# Variants of a minibinder against a bacterial DUF6194 domain-containing protein

Target sequence: MNAKQLEQWILGNYQGVIVTDAYRERSFFYNPDGSLPKGIYFATIKESDGPNDKTSNLDREGIYRLSLGVEKKQYQKLFGEIPKRPAKGEIVELDFDFTTTGMLMPHPIYAWLGWVCINNPDSENLDFLKHLFDISYQNVLVKFAKKK

Starting binder, 91 residues: GLEERADAMFAKVTNWEQALEFVDLVIDLVRETGNYASDSESASASASDDDSVDEEDIHYLIMQFDNDALDSLSLRDLRALRRRVIRKIRQ

The two are predicted to dock like this:
């Protein structure tokens, strides 16, 4: 599955989600009807390395990272203890190979905020990813209602 | 309020002048709430490194703002980011 196919899958499954390009990522926000200035950050797709984000080696041809905010409670069910915040330009102190494709992992930079990632998910990943997206979408709906 | 203004500015950050406005609003919001990290808990410790700023530095701030983690930000780090953004505008 390439990045464009994944983007269309996200937009096709989750109403009220908009996509914007900023800060070296394709970012997905929940903002149906545009009633919030930006909306609630839902997911991102990153297709290349940046000066502070090189650990996944996204500069390989066709490689991208999907990142998803699942909140700390769901993160703990998946991976256990929330890691400490890394210093700028560093990564979380976890024993993962962040260049691995098709494997759900803690986010190398933002796991301390309850974010997870997967490089180039395949069709076998999609059922599990949909489960995580559904949980995240419910959380986003709650957050949106509180801000509106 | 300040929170609504920060959200509105977040959606509009397309250049370094807007990034500066966003950083200023976050600083004001953090000071108003009183919930911020001490200078000893700073995540950005290296002053000997490059003083440049990149849009990923703004994204780092956005991730903390959008994930309700403003109490992890120190005023020292925010003011350092502000200075780097000002330097970028002057280039």

The binder's third helix lay across a target site combining aromatic residues (Tyr23, Tyr41, Tyr110, Trp112, Trp115) with basic ones (Arg24, Lys46, Arg85, Lys88), while its first helix met target Pro37 and Lys38. All structures and outcomes here are computed predictions, untested by experiment.

Each design mutated the running best, initially the starting binder. Residues belong to the binder unless marked as the target's.

## Design 1: Lys58 and Arg60

Lysine went in place of Ile58 and arginine in place of Tyr60, third-helix residues that had rested on target Tyr23 and Tyr110, respectively. The predicted outcome was a loss of binding. No reliable pose emerged, perhaps because charged side chains suited these aromatic neighbours poorly.

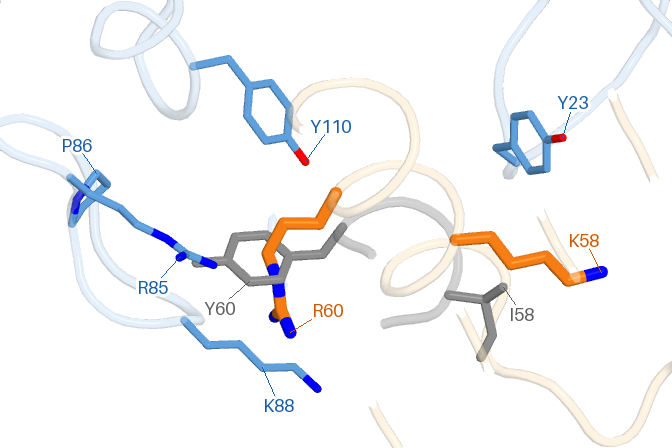
Lys58 and Arg60 near target Tyr23 and Tyr110, with old side chains gray, new ones orange and target residues blue. Here and below, any dashes link polar atoms that lie close in one sampled model; a bond that most other predictions lack is treated as absent in the text.

## Design 2: Glu77

Glutamate went in place of Asp77, which had made no stable target contact from the fourth helix. Judged against the running best, the modelled hold was firmer, and the mutation was kept. Glu77 formed a salt bridge with target Arg85, probably thanks to its extra methylene. Tyr60 also gained a hydrogen bond to that arginine, while Glu41 lost one.

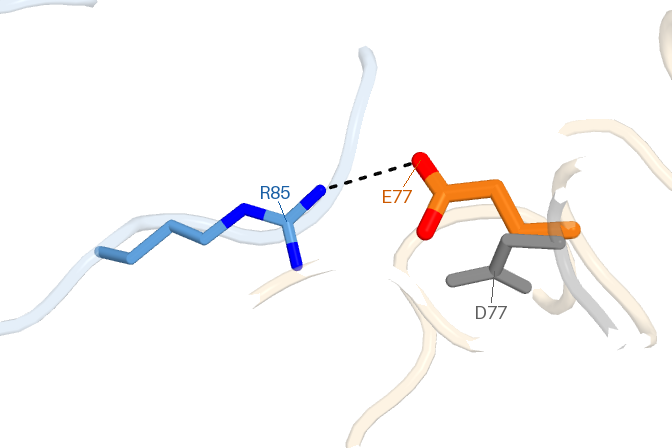
Glutamate in place of Asp77, with target Arg85.

## Design 3: Asp56

Aspartate went in place of third-helix Glu56, which had paired with target Lys46 and hydrogen-bonded to the backbone of target Asn52. The variant was predicted to bind less strongly than the running best. It could not be placed with confidence; the shorter side chain plausibly struggled to reach both partners.

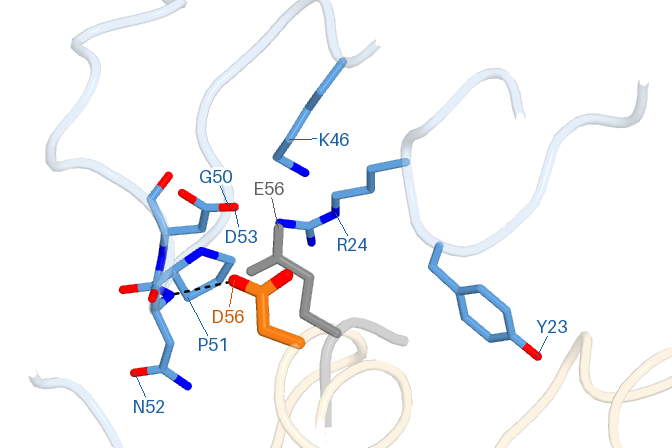
Aspartate in place of Glu56, with target Lys46 and Asn52.

## Design 4: Glu54 and Glu57

Glutamate went in place of both Asp54, a loop residue paired with target Arg24, and third-helix Asp57, which had engaged target Asn52 and Lys88. With these mutations, binding was expected to be poorer. The pose shifted, Glu54 found no lasting partner and Glu57 only grazed target Lys88. Charge was conserved, so length was the likelier problem.

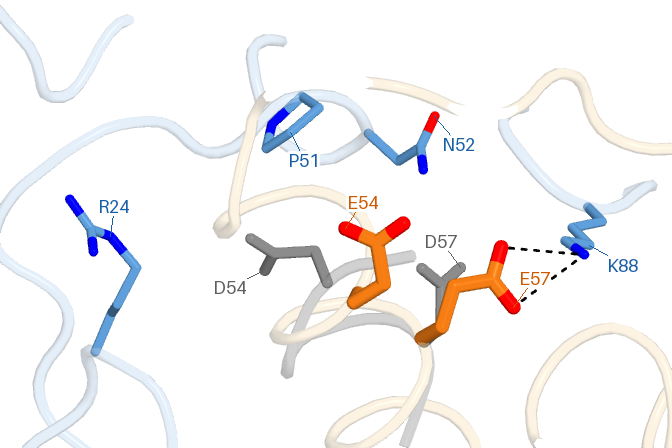
Glu54 and Glu57 with target Arg24, Asn52 and Lys88.

## Design 5: Arg47 and Met64

Arginine went in place of Ala47, an unengaged loop residue, and methionine in place of third-helix Gln64, which had hydrogen-bonded to target Arg85 and touched target Trp112. The computed outcome was a gain in binding, and both were carried forward. Arg47 found no regular partner, while Met64 gave up the hydrogen bond but stayed against the tryptophan. A nonpolar side chain may suit that ring better, though neither mutation was tried alone.

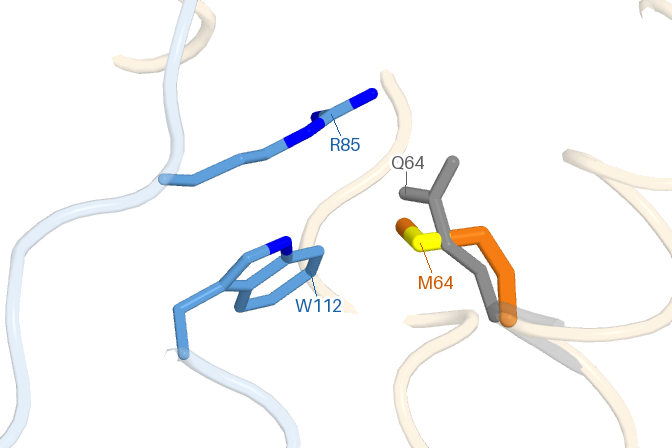
Methionine in place of Gln64, with target Arg85 and Trp112.

## Design 6: Ser13

Serine went in place of Val13, a loop residue lying against target Tyr23. The predicted hold was looser than that of the running best. Ser13 made no persistent contact, and Glu55 lost its salt bridge to target Arg24, suggesting that valine's nonpolar bulk had steadied this edge of the interface.

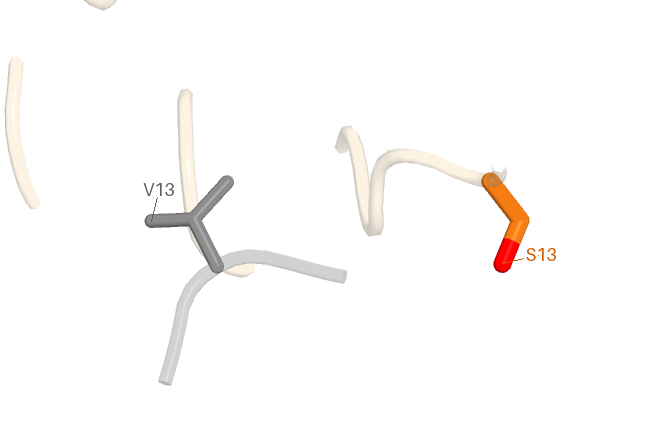
Serine in place of Val13, with the old binder overlaid on the new pose.

## Design 7: Thr54 and Met55

Threonine went in place of Asp54 and methionine in place of third-helix Glu55. Both acids had paired with target Arg24, and they had touched target Pro51 and Tyr23, respectively. The variant was modelled to bind about as strongly as the running best, which stayed unchanged. Thr54 kept the proline contact and Met55 only brushed the tyrosine. New contacts elsewhere, including Tyr60 against target Ile109, may have offset the lost salt bridges.

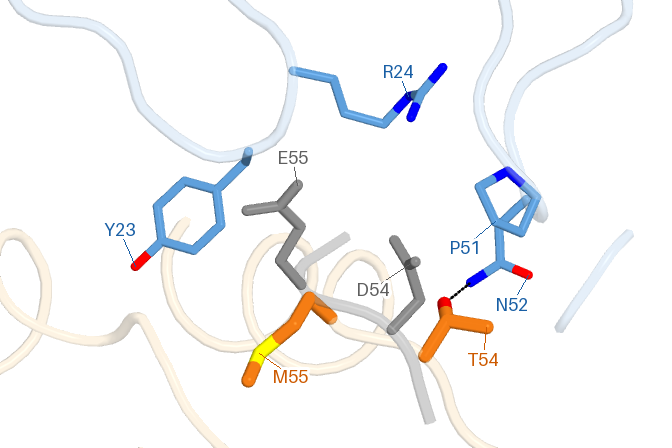
Thr54 and Met55 with target Tyr23, Arg24 and Pro51.

## Design 8: Lys56 and Glu58

Lysine went in place of Glu56, the partner of target Lys46, and glutamate in place of Ile58, which had leaned on target Tyr23. With both made, binding was expected to be far poorer. There was no dependable pose. Repulsion between the lysines and lost nonpolar packing were both plausible causes.

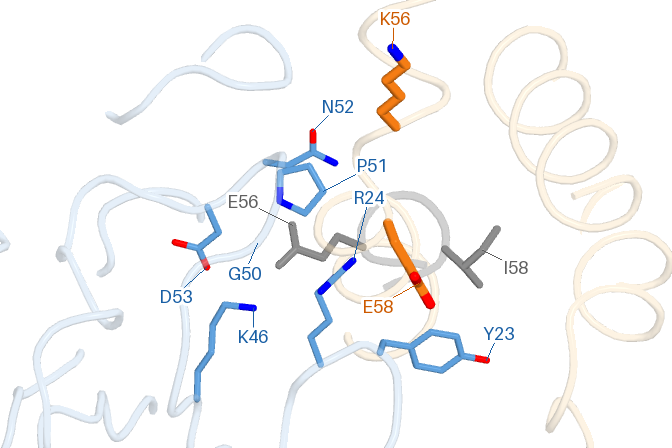
Lys56 and Glu58 overlaid on the earlier pose, with target Tyr23 and Lys46.

## Design 9: Glu54 and Leu57

Glutamate went in place of Asp54, which had met target Arg24 and Pro51, and leucine in place of Asp57, the partner of target Asn52 and Lys88. The predicted outcome was a large loss of binding. The binder's placement became uncertain. Leucine's side chain can form neither a hydrogen bond nor a salt bridge, which may explain why this pair fared worse than the double glutamate had.

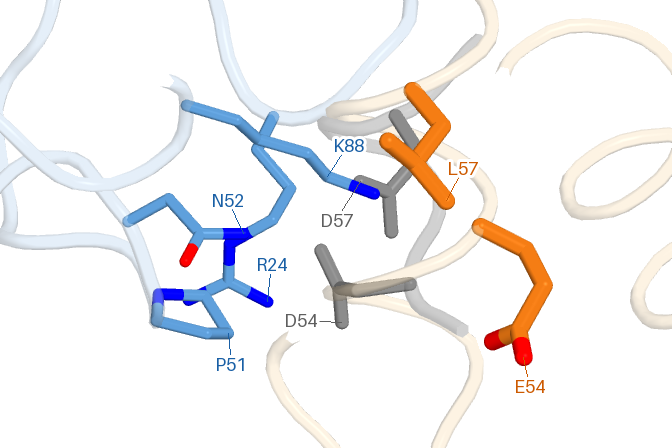
Glu54 and Leu57 with target Arg24, Asn52 and Lys88.

## Design 10: Asp11 and Tyr56

Aspartate went in place of first-helix Ala11, which had touched target Pro37 and Lys38, and tyrosine in place of Glu56, which had bonded to target Lys46 and Asn52. Against the running best, the computed hold was looser. Asp11 kept its neighbours and added a hydrogen bond to the backbone of target Lys38, but Tyr56 merely rested on target Asn52. The missing carboxylate at 56 seemed the likelier cause.

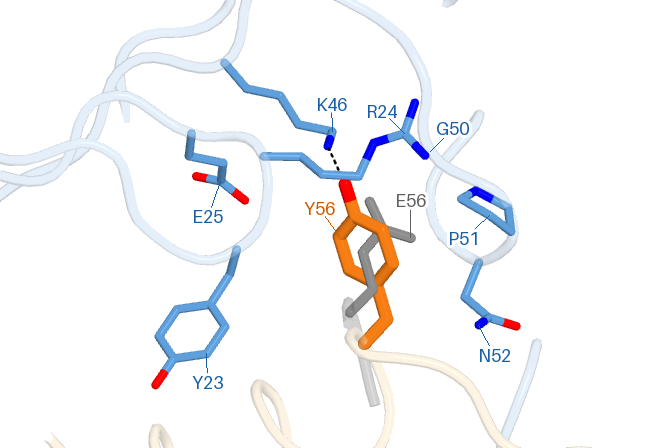
Tyrosine in place of Glu56, with target Lys46 and Asn52.

## Design 11: Ser10

Serine went in place of first-helix Phe10, which had nestled against target Tyr23, Phe29 and Lys38. This variant was predicted to bind more strongly and became the running best. Ser10 hydrogen-bonded to target Lys38, and Glu56 gained a salt bridge to target Arg24. A small polar residue may have let the binder settle better than the bulky ring had.

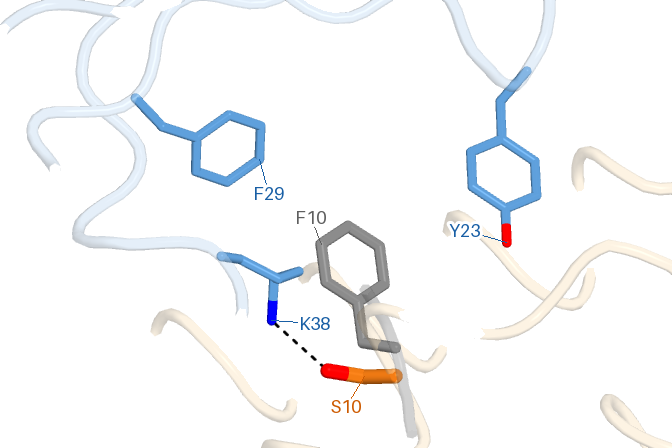
Serine in place of Phe10, with target Tyr23, Phe29 and Lys38.

## Design 12: Asp56 and Asn72

Aspartate went in place of Glu56, then paired with target Arg24 and Lys46, and asparagine in place of loop residue Ser72, which had met target Arg85 and Trp112. With these mutations, poorer binding was expected. Asn72 preserved serine's contacts, whereas Asp56 kept its hydrogen bond to target Asn52 but lost both salt bridges, again pointing to insufficient reach.

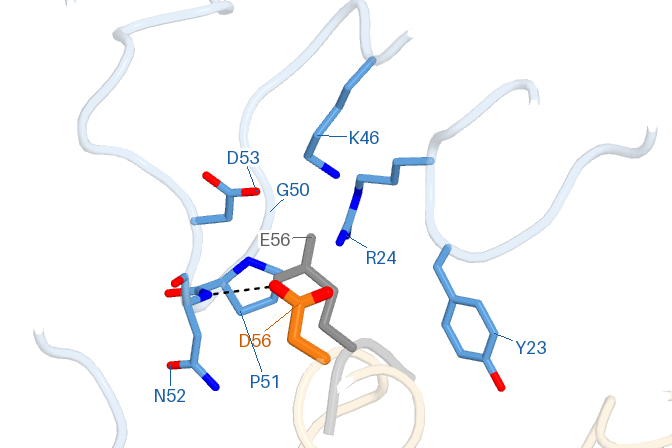
Aspartate in place of Glu56, with target Arg24, Lys46 and Asn52.

## Design 13: Pro69

Proline went in place of Ala69, a loop residue that had sat against target Trp112. The modelled outcome was a large loss of binding. Pro69 did not maintain that contact, possibly because its ring forced the backbone into a shape unsuited to the tryptophan.

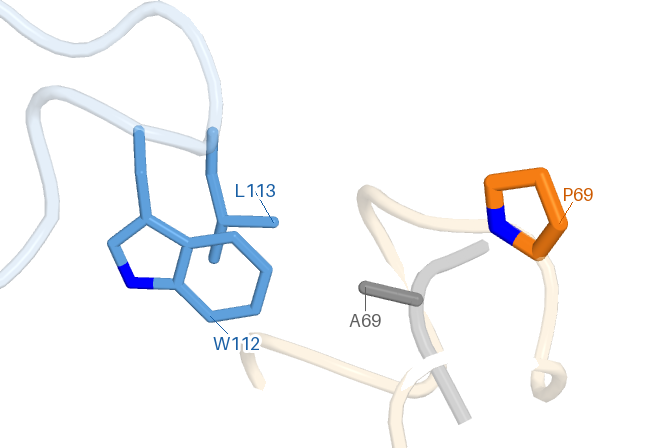
Proline in place of Ala69, with target Trp112 and Leu113.

## Design 14: Thr54 and Thr58

Threonine went in place of both Asp54, which had engaged target Arg24 and Pro51, and Ile58, which had touched target Tyr23. The predicted hold was far looser than that of the running best. The binder shifted: Thr54 moved onto target Asn52, Thr58 disengaged, and the first helix lost bonds to target Lys38. Since Thr54 had been tolerated alongside Met55, suspicion fell mainly on losing the larger, nonpolar isoleucine.

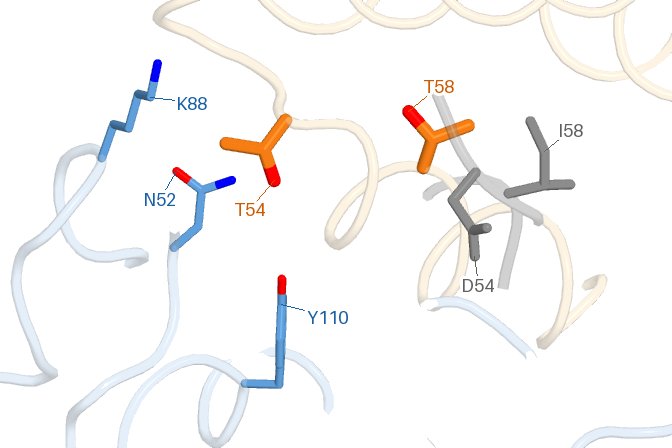
Thr54 and Thr58 with target Asn52, Lys88 and Tyr110, the old binder overlaid on the new pose.

## Design 15: Asn54 and Ile73

Asparagine went in place of Asp54, the partner of target Arg24 and Pro51, and isoleucine in place of Leu73, a loop residue skimming target Arg85. The variant was computed to bind more strongly than the running best, and both mutations were kept. Asn54 stayed on the proline and traded its salt bridge for a hydrogen bond to target Asn52, while Glu56 gained one to the backbone of target Asp53. Ile73 remained marginal. A closer fit to this target loop may explain the gain, though the mutations were not separated.

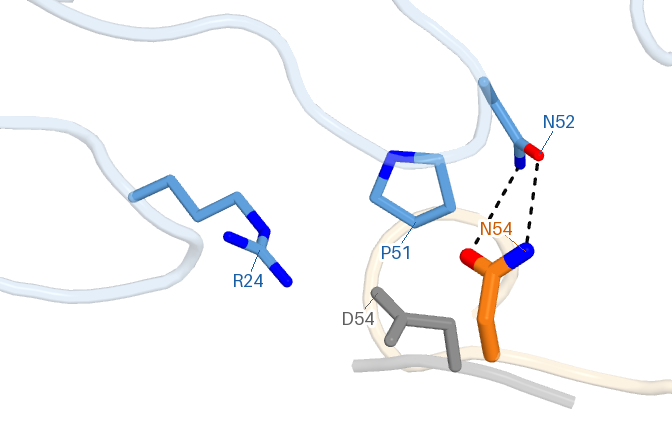
Asparagine in place of Asp54, with target Arg24, Pro51 and Asn52.

## Design 16: Glu72

Glutamate went in place of Ser72, which had touched target Trp112 and hydrogen-bonded through its backbone to target Arg85. Binding was expected to be comparable, and the mutation was not kept. Both contacts persisted, presumably because a backbone bond depends little on the side chain.

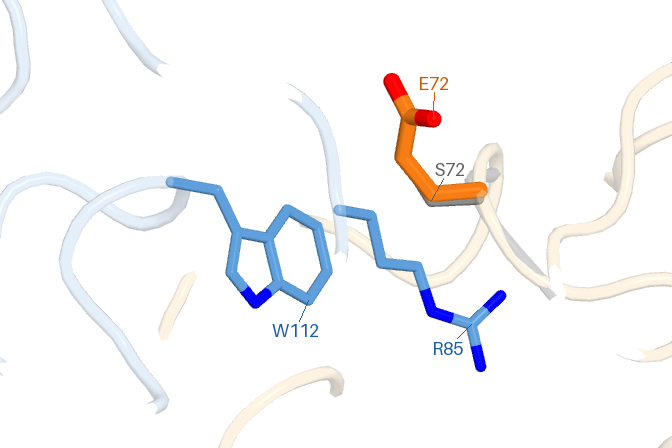
Glutamate in place of Ser72, with target Arg85 and Trp112.

## Design 17: Leu55 and Lys56

Leucine went in place of Glu55, which had met target Tyr23 and Arg24, and lysine in place of Glu56, which had bonded to target Lys46, Asn52 and Asp53. The predicted outcome was a large loss of binding. Leu55 had no settled contact. Lys56 paired with target Glu25 but lay close to target Lys46, so repulsion probably compounded the lost bonds.

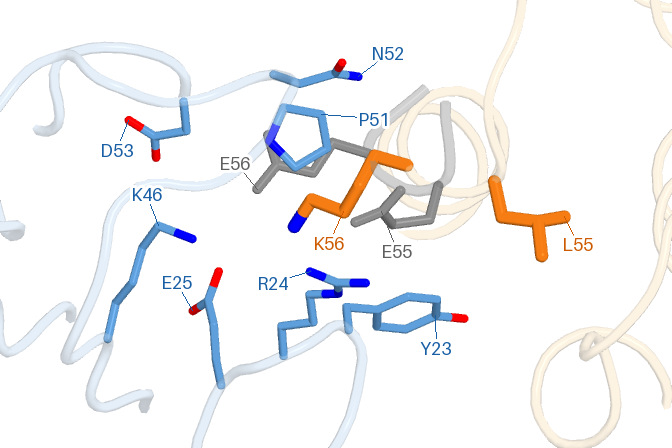
Leu55 and Lys56 with target Tyr23, Arg24, Glu25 and Lys46.

## Design 18: Arg56 and Asn59

Arginine went in place of Glu56, the partner of target Lys46, and asparagine in place of third-helix His59, which had rested on target Tyr23. Judged against the running best, the modelled hold was looser. Asn59 kept the tyrosine contact, and Arg56 hydrogen-bonded to the backbone of target Asn52 and Glu90, apparently without making up for the lost salt bridge.

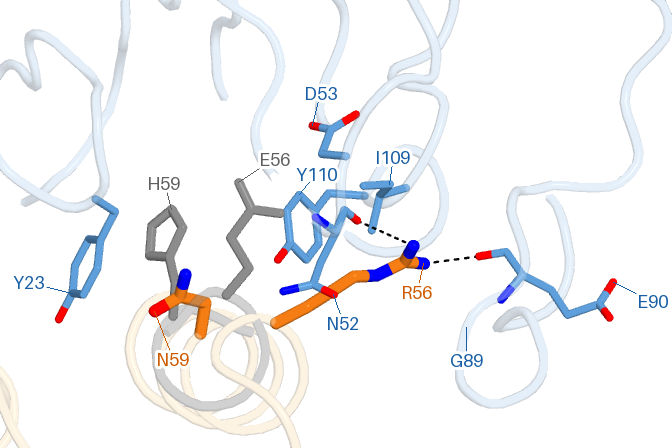
Arg56 and Asn59 with target Tyr23, Asn52 and Glu90.

## Design 19: Met62 and His66

On the third helix, methionine went in place of Ile62, which had touched target Tyr23, and histidine in place of Asp66, which had paired with target Lys38. The variant was predicted to bind less strongly than the running best. Met62 stayed on the tyrosine, but His66 only leaned on the lysine, and Ser10 lost its hydrogen bond there. Depriving that lysine of polar partners was the likely cost.

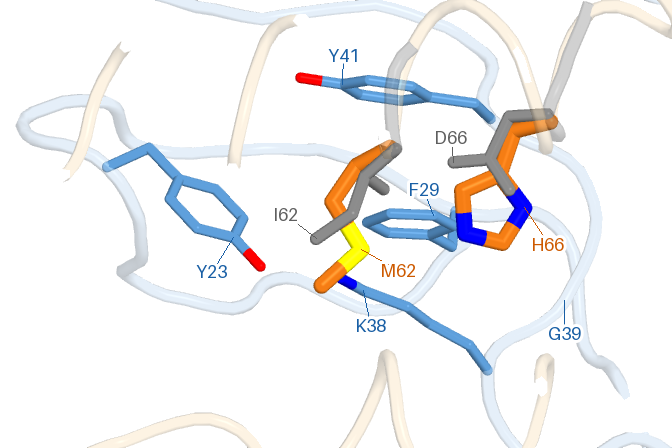
Met62 and His66 with target Tyr23, Lys38 and Tyr41.

## The overall best and the target's preferences

Design 15 was the overall best, predicted to bind far better than the start and with a confidently modelled interface. It carried Ser10, Arg47, Asn54, Met64, Ile73 and Glu77.

Final sequence: GLEERADAMSAKVTNWEQALEFVDLVIDLVRETGNYASDSESASASRSDDDSVNEEDIHYLIMMFDNDALDSISLRELRALRRRVIRKIRQ

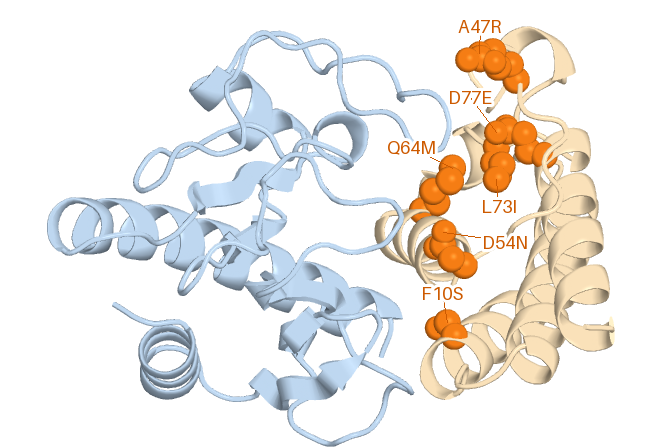
The final complex, with the target pale blue, the binder pale orange and side chains that differ from the start as orange spheres.

The predictions favor a third helix that meets the target's aromatic residues with nonpolar surface: Ile62 against target Tyr23, and Tyr60, Met63 and Met64 across target Tyr110, Trp112 and Trp115. Around this core they favor acids, above all glutamate at 56, long enough to reach target Lys46, along with Glu77 for target Arg85 and probably Asp57 and Asp66 for target Asn52 and Lys38. Neutral polar residues suited positions 10 and 54, as serine and asparagine, and position 72 tolerated glutamate.

The predictions disfavor shortening Glu56 or removing or reversing its charge, as well as proline at 69 and serine at 13. On the weaker evidence of paired mutations, they also argue against glutamate at 54 and polar or charged residues in place of Ile58.